Student: How does a binder grip a site where greasy side chains and exposed backbone lie right beside charged residues? That is the problem this CopC domain-containing protein poses for a nanobody.

The target is: MKVKLGAGLVTAAFLCMSAGAAFAHSFLVDASPSAKDHVAASPKLVKLRFGGGVEAAYSTIAILGADGKTIVEGAKGAPDKPRELTLDAPDLAAGKYTVKYRVLSSDGHIVEGKYEFTVDAH

The starting nanobody is: EVQLLESGGGEVQPGGSLRLSCAASGFTVSDALLHWYRQAPGKQREWVSTIMPDGRTGYAESVKGRFTISRDNAKNTLYLQMSSLRAEDTAVYYCARLDAITSLLDVWGQGTLVTVKP

Computed backbone of the complex, before any changes:
């Protein structure tokens, strides 16, 4: 169901209409936890990988609770992983969380997005 | 007291050139990450170019090879040299600063209009 919706008309139409679609390396490519994941235990960290290099010093990742309030925010990069950012996570109780990011691509373009994941009850 | 003020916009023929200026006050341009953005009528504001404190530059694909971002630290001023202008470059051009503490584009100029008309 979600796979059909995620690949559906809205996403395709947006990509076709945007010059940013031709610049795919600035999009979020991979995440751990990923969108709509159910994880059995609180993740140690959030890891985001982008299509191109990113500037950790000018970027932010946040974890928000179900009430929309920020639990933690920041961004760490590594010299040997120029396309990745991480955020250390505190112990998260079972529940639904939002990862929100605002990231400076090394080419100077700002990439924003958000997605949800769930920490399952024990 | 932190301010950005654009100037240098105007009308130009296709293929023509303009240089936009963005005078900064309240901070030092060489310490800042600075952008040019533009907004064409009826469209979303779009990124054009960036210069980083270390001097690295970046450009949107649509302007690469035609536009050059630079700064003059003695004048505390950011520039955008535009050449080979096309009708699609018609827009209000804004300079903006990325705040490293908040990671937001919190300081914007008022904009300068560039019109490319045959």
């Amino acid at each position: 169901m979600k796979v059909k919706l995620g690949a559906g008309l809205v996403t395709a139409a947006f990509l076709c209409m945007s010059a940013g679609a031709a610049f795919a390396h600035s999009f979020l490519v991979d995440a751990s936890p990923s969108a709509k994941d159910h994880v059995a235990a609180s993740p140690k960290l959030v890891k985001l990988r982008f299509g191109g290099g990113v500037e950790a010093a000018y970027s932010t990742i946040a974890i928000l609770g179900a009430d929309g309030k920020t639990i933690v925010e920041g961004a760490k990069g590594a010299p040997d992983k120029p396309r990745e950012l991480t955020l250390d996570a505190p112990d998260l109780a079972a529940g639904k969380y939002t990862v929100k990011y605002r990231v400076l691509s090394s080419d100077g373009h700002i990439v924003e997005g958000k997605y949800e994941f769930t920490v399952d009850a024990h | 007291e932190v301010q950005l003020l654009e100037s240098g916009g105007g009308e130009v023929q296709p293929g023509g050139s303009l240089r936009l200026s963005c005078a900064a006050s309240g901070f030092t341009v060489s310490d800042a990450l600075l952008h040019w953005y533009r907004q064409a009528p009826g469209k979303q504001r779009e990124w054009v170019s960036t210069i980083m404190p270390d001097g690295r530059t970046g450009y949107a694909e649509s302007v690469k090879g035609r536009f050059t971002i630079s700064r003059d630290n003695a004048k505390n001023t950011l520039y955008l040299q535009m050449s080979s202008l096309r009708a699609e470059d018609t827009a209000v051009y804004y300079c903006a600063r990325l705040d490293a503490i908040t990671s937001l584009l919190d300081v914007w100029g008022q904009g300068t209009l560039v019109t490319v008309k045959p």

Tutor: It has to cover nonpolar surface without stranding polar groups away from water. Here the target's strands present Arg102, Leu104, Gly108 and Ile110, while its loops add Glu55, Tyr58, Ser106 and Asp107. All the structures and binding effects we discuss are predictions, not measurements. Numbering runs sequentially along each chain, with no antibody scheme. Each variant is made from, and compared with, the best design so far, which we call the incumbent.

Student: What does P53F do in the binder's CDR2?

Tutor: It ranks lower than the start. Pro53 only grazes target Tyr58, and with phenylalanine there is no reliable model of the complex. The loop may need proline's rigidity or lack room for a large ring.

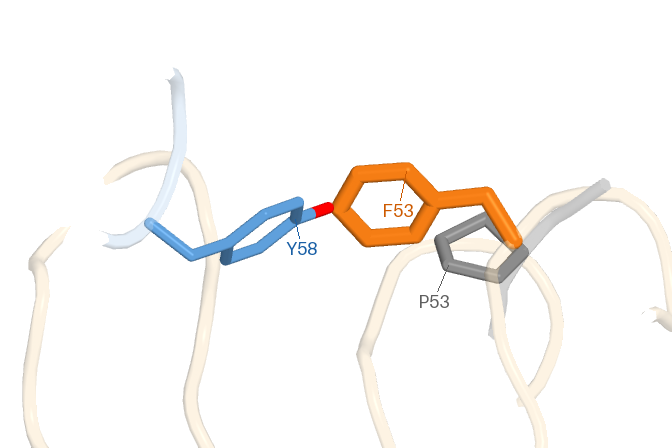
P53F near target Tyr58, with the variant laid onto the earlier pose; close-ups show the old side chain gray, the new one orange and target residues blue. In every panel, a dashed line is a polar contact in that particular model; the text counts only contacts that most of the models share.

Student: And L98D, in CDR3?

Tutor: That edit is computed to be unfavorable. Leu98 rests against target Tyr58 and Leu104, whereas the aspartate variant cannot be placed with confidence. A carboxylate is costly to strip of water, and those neighbors probably offer little in return.

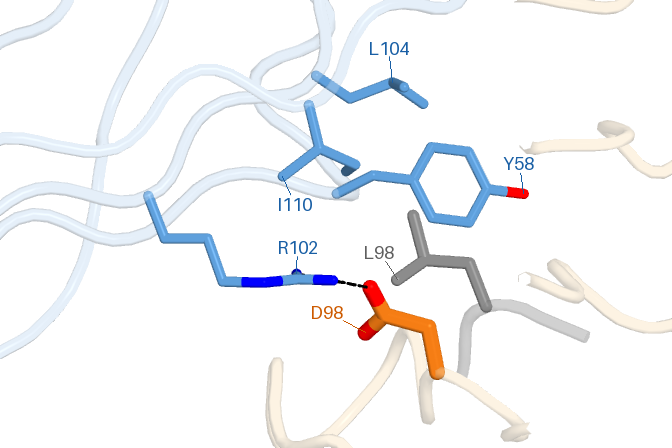
L98D with target Tyr58, Arg102, Leu104 and Ile110.

Student: How does L33F fare in CDR1?

Tutor: It ranks lower, so the start remains the incumbent. Leu33 also lies against target Tyr58 and Leu104. The variant's pose is uncertain, but since phenylalanine is still hydrophobic, size or shape is the likelier difficulty.

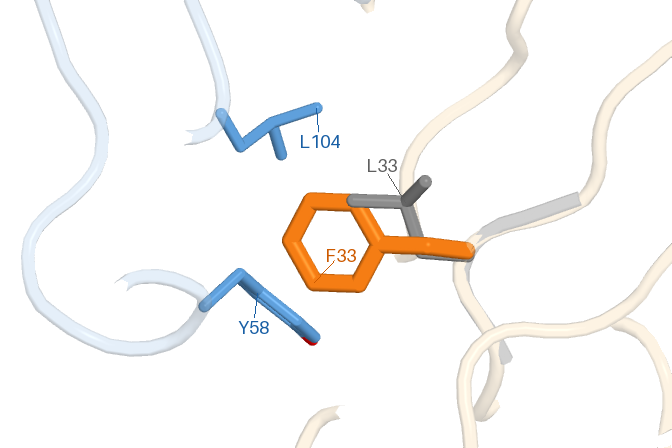
L33F beside target Tyr58 and Leu104, with the variant laid onto the earlier pose.

Student: What about M52F, in CDR2?

Tutor: It ranks far higher and becomes the incumbent. Met52 touches target Ser106, while Phe52 reaches target Glu55, Leu104 and Gly108. A broad, rigid ring plausibly covers this patch better than a flexible chain, especially where glycine leaves the backbone accessible.

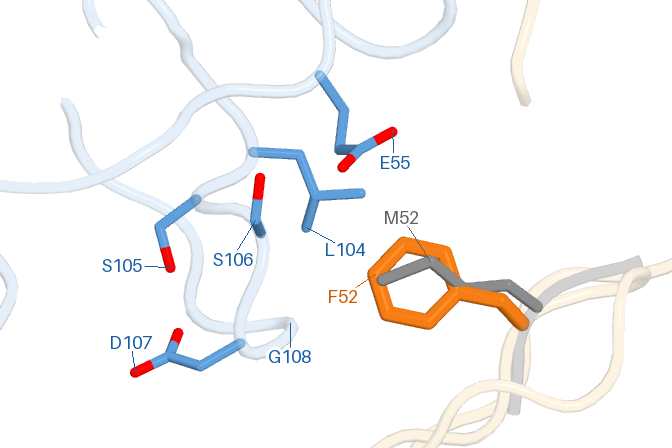
M52F with target Glu55, Leu104, Ser106 and Gly108 among the residues drawn.

Student: With Phe52 in place, what comes of A100F in CDR3?

Tutor: It is computed to be strongly unfavorable. Both alanine and phenylalanine contact target Tyr58, so the contacts alone don't explain the drop. Perhaps only a small side chain fits comfortably there.

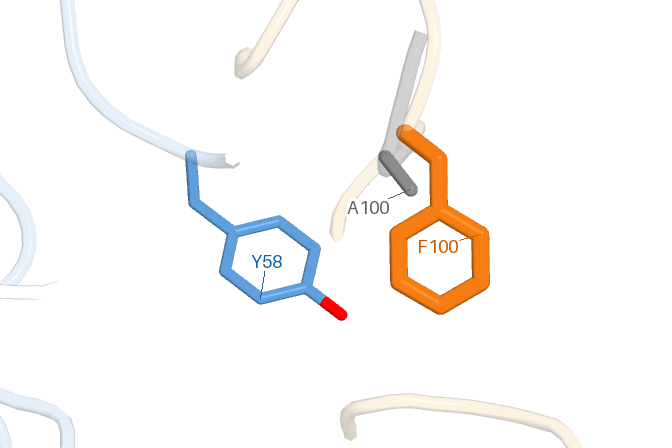
A100F beside target Tyr58, with the old binder laid onto the new pose.

Student: And L105T, further along that loop?

Tutor: This variant ranks lower. Leu105 leans on target Ile110, and threonine trades that for a hydrogen bond to target Arg102. Binder Pro53 and Ser103 also gain contact with target Tyr58 and Ser59, respectively. Apparently these additions don't make up for the lost hydrophobic contact.

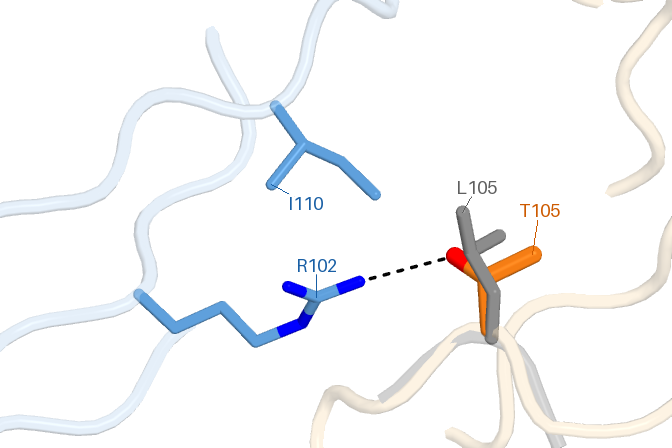
L105T with target Arg102 and Ile110, the old binder laid onto the new pose.

Student: Where does S103K, also in CDR3, land?

Tutor: It ranks higher, and the incumbent now carries Lys103 with Phe52. Serine hydrogen-bonds to target Thr60 and the backbone of Tyr58, and touches Arg102. Lysine instead lies along target Tyr58 and Thr60, while its own backbone hydrogen-bonds to Arg102. No salt bridge appears, so the benefit may come from its long hydrocarbon stem.

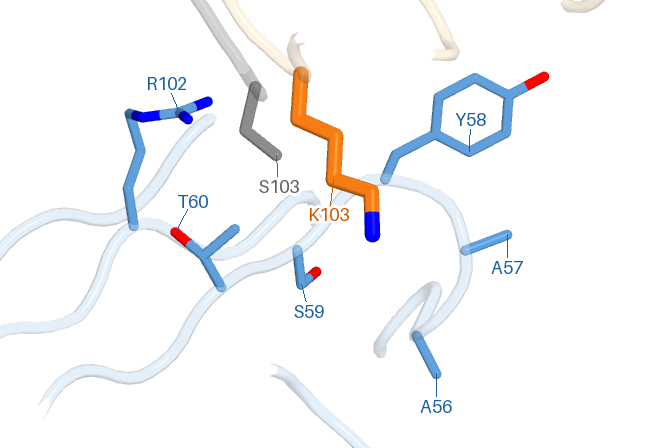
S103K with target Ala56 through Thr60 and Arg102.

Student: What happens with G58R in the binder's CDR2?

Tutor: The edit is computed to be unfavorable. Gly58 just brushes target Asp107; arginine presses against that residue and hydrogen-bonds to the backbone of target Ser106. Elsewhere, binder Leu33 and Leu98 gain packing, but binder Thr50 loses its hydrogen bond and packing with target Gly108, and Phe52 loses target Ser106. The long side chain seems to make its contacts at its neighbors' expense.

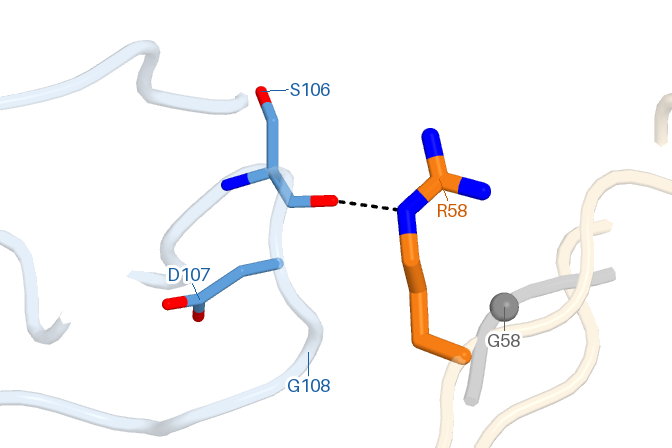
G58R with target Ser106, Asp107 and Gly108.

Student: How does F52T compare?

Tutor: It ranks far lower. In the incumbent, Phe52 spans target Glu55, Leu104, Ser106, Asp107 and Gly108. Threonine yields no dependable pose, and is presumably too short and polar to cover that surface.

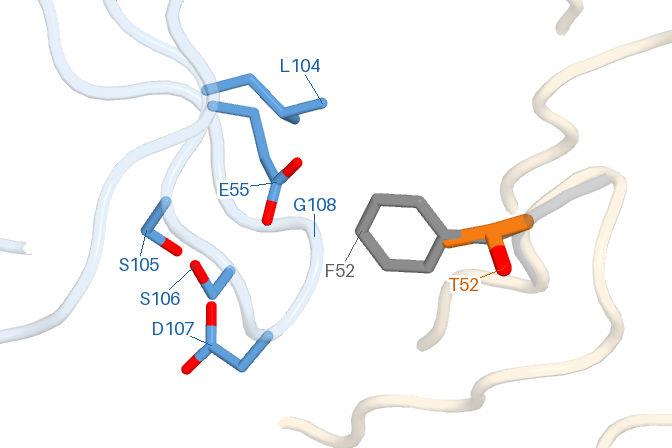
F52T with target Glu55 and Leu104 through Gly108, the variant laid onto the earlier pose.

Student: Back in CDR1, what does L33D do?

Tutor: It is computed to be very unfavorable. Leu33 sits against target Tyr58, and the aspartate variant has no trustworthy placement. The likely cost is replacing nonpolar packing with a charge beside an aromatic ring.

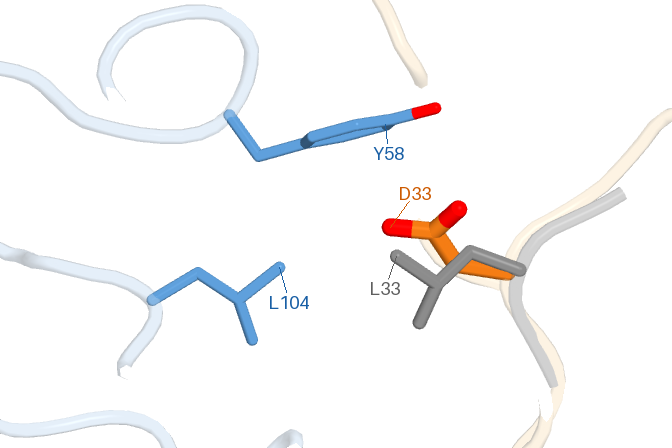
L33D near target Tyr58 and Leu104, with the variant laid onto the earlier pose.

Student: And F52L?

Tutor: That variant ranks much lower. Leucine keeps no lasting contact with the target, where the ring reaches from Glu55 across to Gly108. Taken with methionine and threonine, this suggests that the position needs a wide, flat side chain, and that hydrophobicity alone falls short.

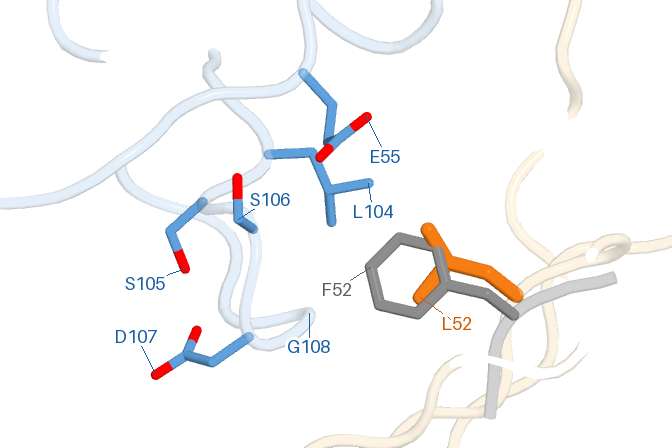
F52L with target Glu55 and Leu104 through Gly108.

Student: What is the result of R56D, in CDR2?

Tutor: It too ranks far lower. Arg56 forms a salt bridge with target Glu55, and after the edit the complex cannot be modelled confidently. Aspartate removes the positive partner and could set two acids against each other.

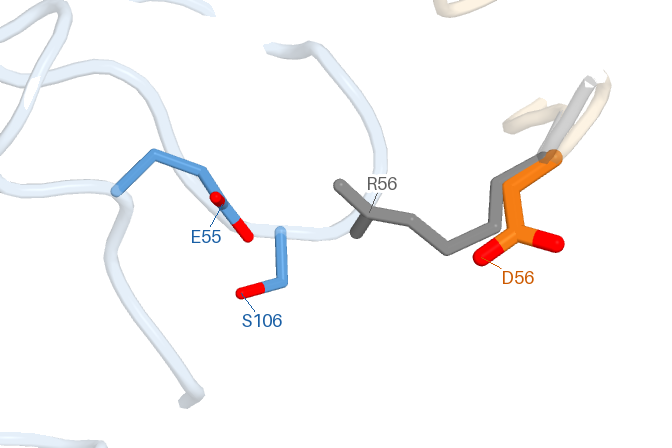
R56D near target Glu55 and Ser106, with the variant laid onto the earlier pose.

Student: How about D99S, in CDR3?

Tutor: It is computed to be favorable, and Ser99 joins Phe52 and Lys103 in the incumbent. Asp99 has no persistent target contact, and serine merely skims target Tyr58, but neighboring Leu98 gains contact with target Ile110. The effect is probably indirect, perhaps from the loop settling differently without the charge.

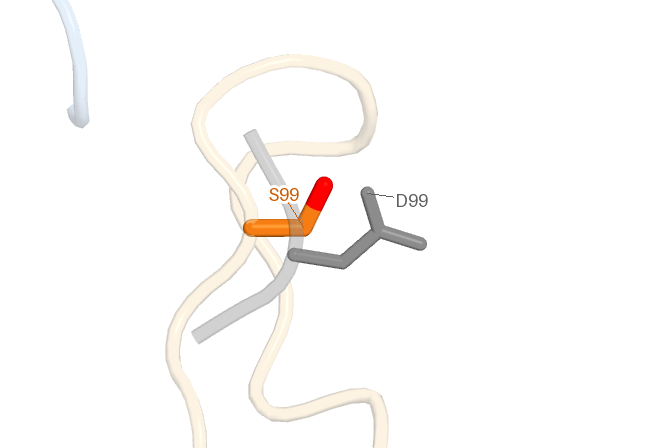
D99S, with no target residue close enough to be drawn.

Student: What does L33F do on this incumbent?

Tutor: Here it ranks far lower. Phenylalanine touches target Tyr58 and Leu104, just as leucine does. However, binder Trp47 loses its hydrogen bond to the backbone of target Gly108, Phe52 loses target Leu104, and Leu98 loses target Ile110. The larger ring may wedge the surfaces apart, which would also fit its earlier result.

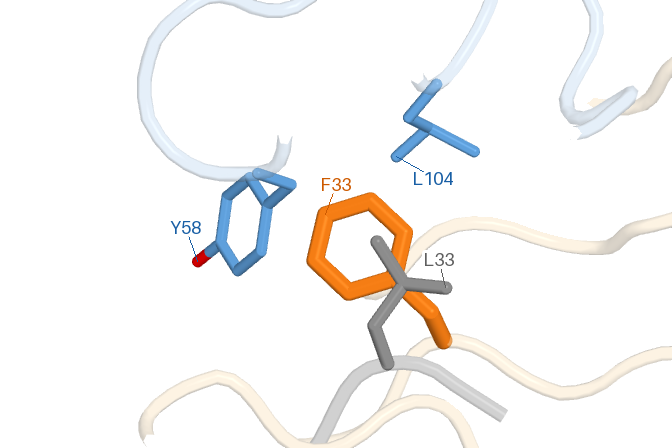
L33F with target Tyr58 and Leu104.

Student: And L105I?

Tutor: The ranking is essentially unchanged, so the incumbent keeps Leu105. Either isomer rests on target Ile110. Set beside the threonine variant, this suggests that nonpolar character matters more here than where the side chain branches.

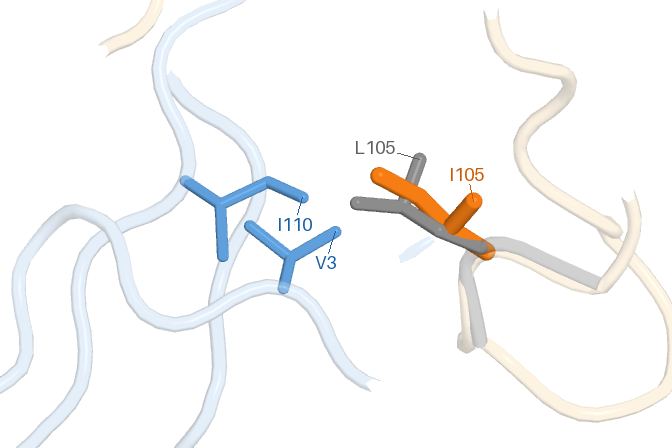
L105I with target Val3 and Ile110, the old binder laid onto the new pose.

Student: What about D31T, in CDR1?

Tutor: It is computed to be about neutral, and Asp31 stays. Neither residue holds a contact with the target, which is consistent with a position outside the interface.

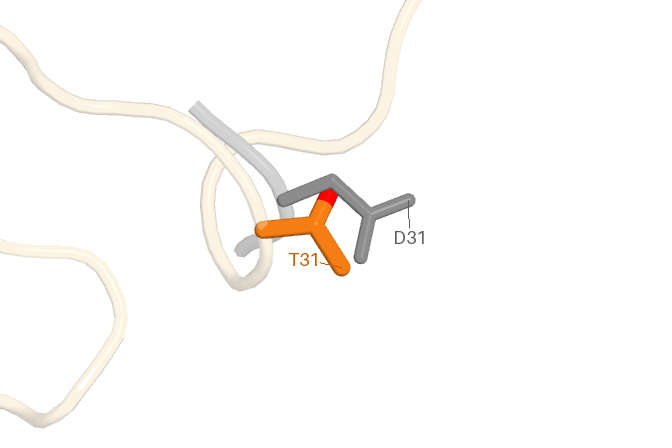
D31T, with no target residue near enough to be drawn.

Student: Which design ranks highest overall?

Tutor: The one carrying M52F, D99S and S103K. It ranks far higher than the start, and its interface is predicted with confidence.

Its sequence is: EVQLLESGGGEVQPGGSLRLSCAASGFTVSDALLHWYRQAPGKQREWVSTIFPDGRTGYAESVKGRFTISRDNAKNTLYLQMSSLRAEDTAVYYCARLSAITKLLDVWGQGTLVTVKP

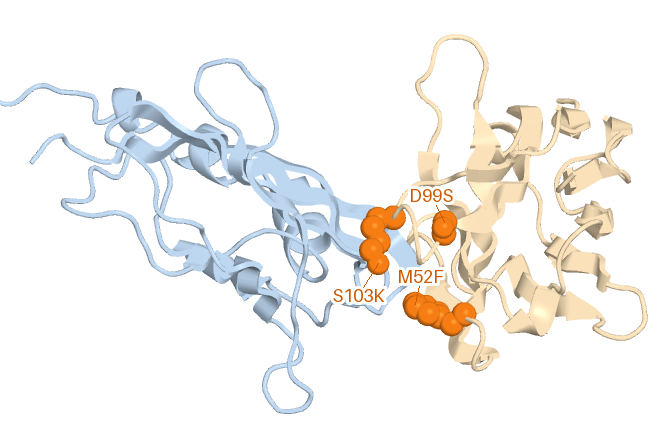
The whole final complex, with the target pale blue, the binder pale orange and the side chains that differ from the start as orange spheres.

Student: So what does this target want from a binder?

Tutor: The predictions favor closely fitted nonpolar cover over target Tyr58, Leu104 and Ile110. On the binder, that means leucines at 33 and 98, a small alanine at 100, and leucine or isoleucine at 105. Position 52 does best with phenylalanine spread over target Glu55, Leu104, Ser106 and Gly108.

Around that core, they favor binder Arg56 paired with target Glu55, serine over aspartate at 99, and lysine at 103, which in the final model lies against target Ala57 and Tyr58 and hydrogen-bonds to the Ala57 backbone. Binder Trp47 and Thr50 both hydrogen-bond to the backbone of target Gly108. Those bonds look worth preserving, though no variant edits either residue.

The predictions argue against aspartate at binder positions 33, 56 and 98, phenylalanine at 33, 53 and 100, arginine at 58, threonine at 105, and smaller side chains at 52. An added contact is expected to help most when it leaves the surrounding fit intact.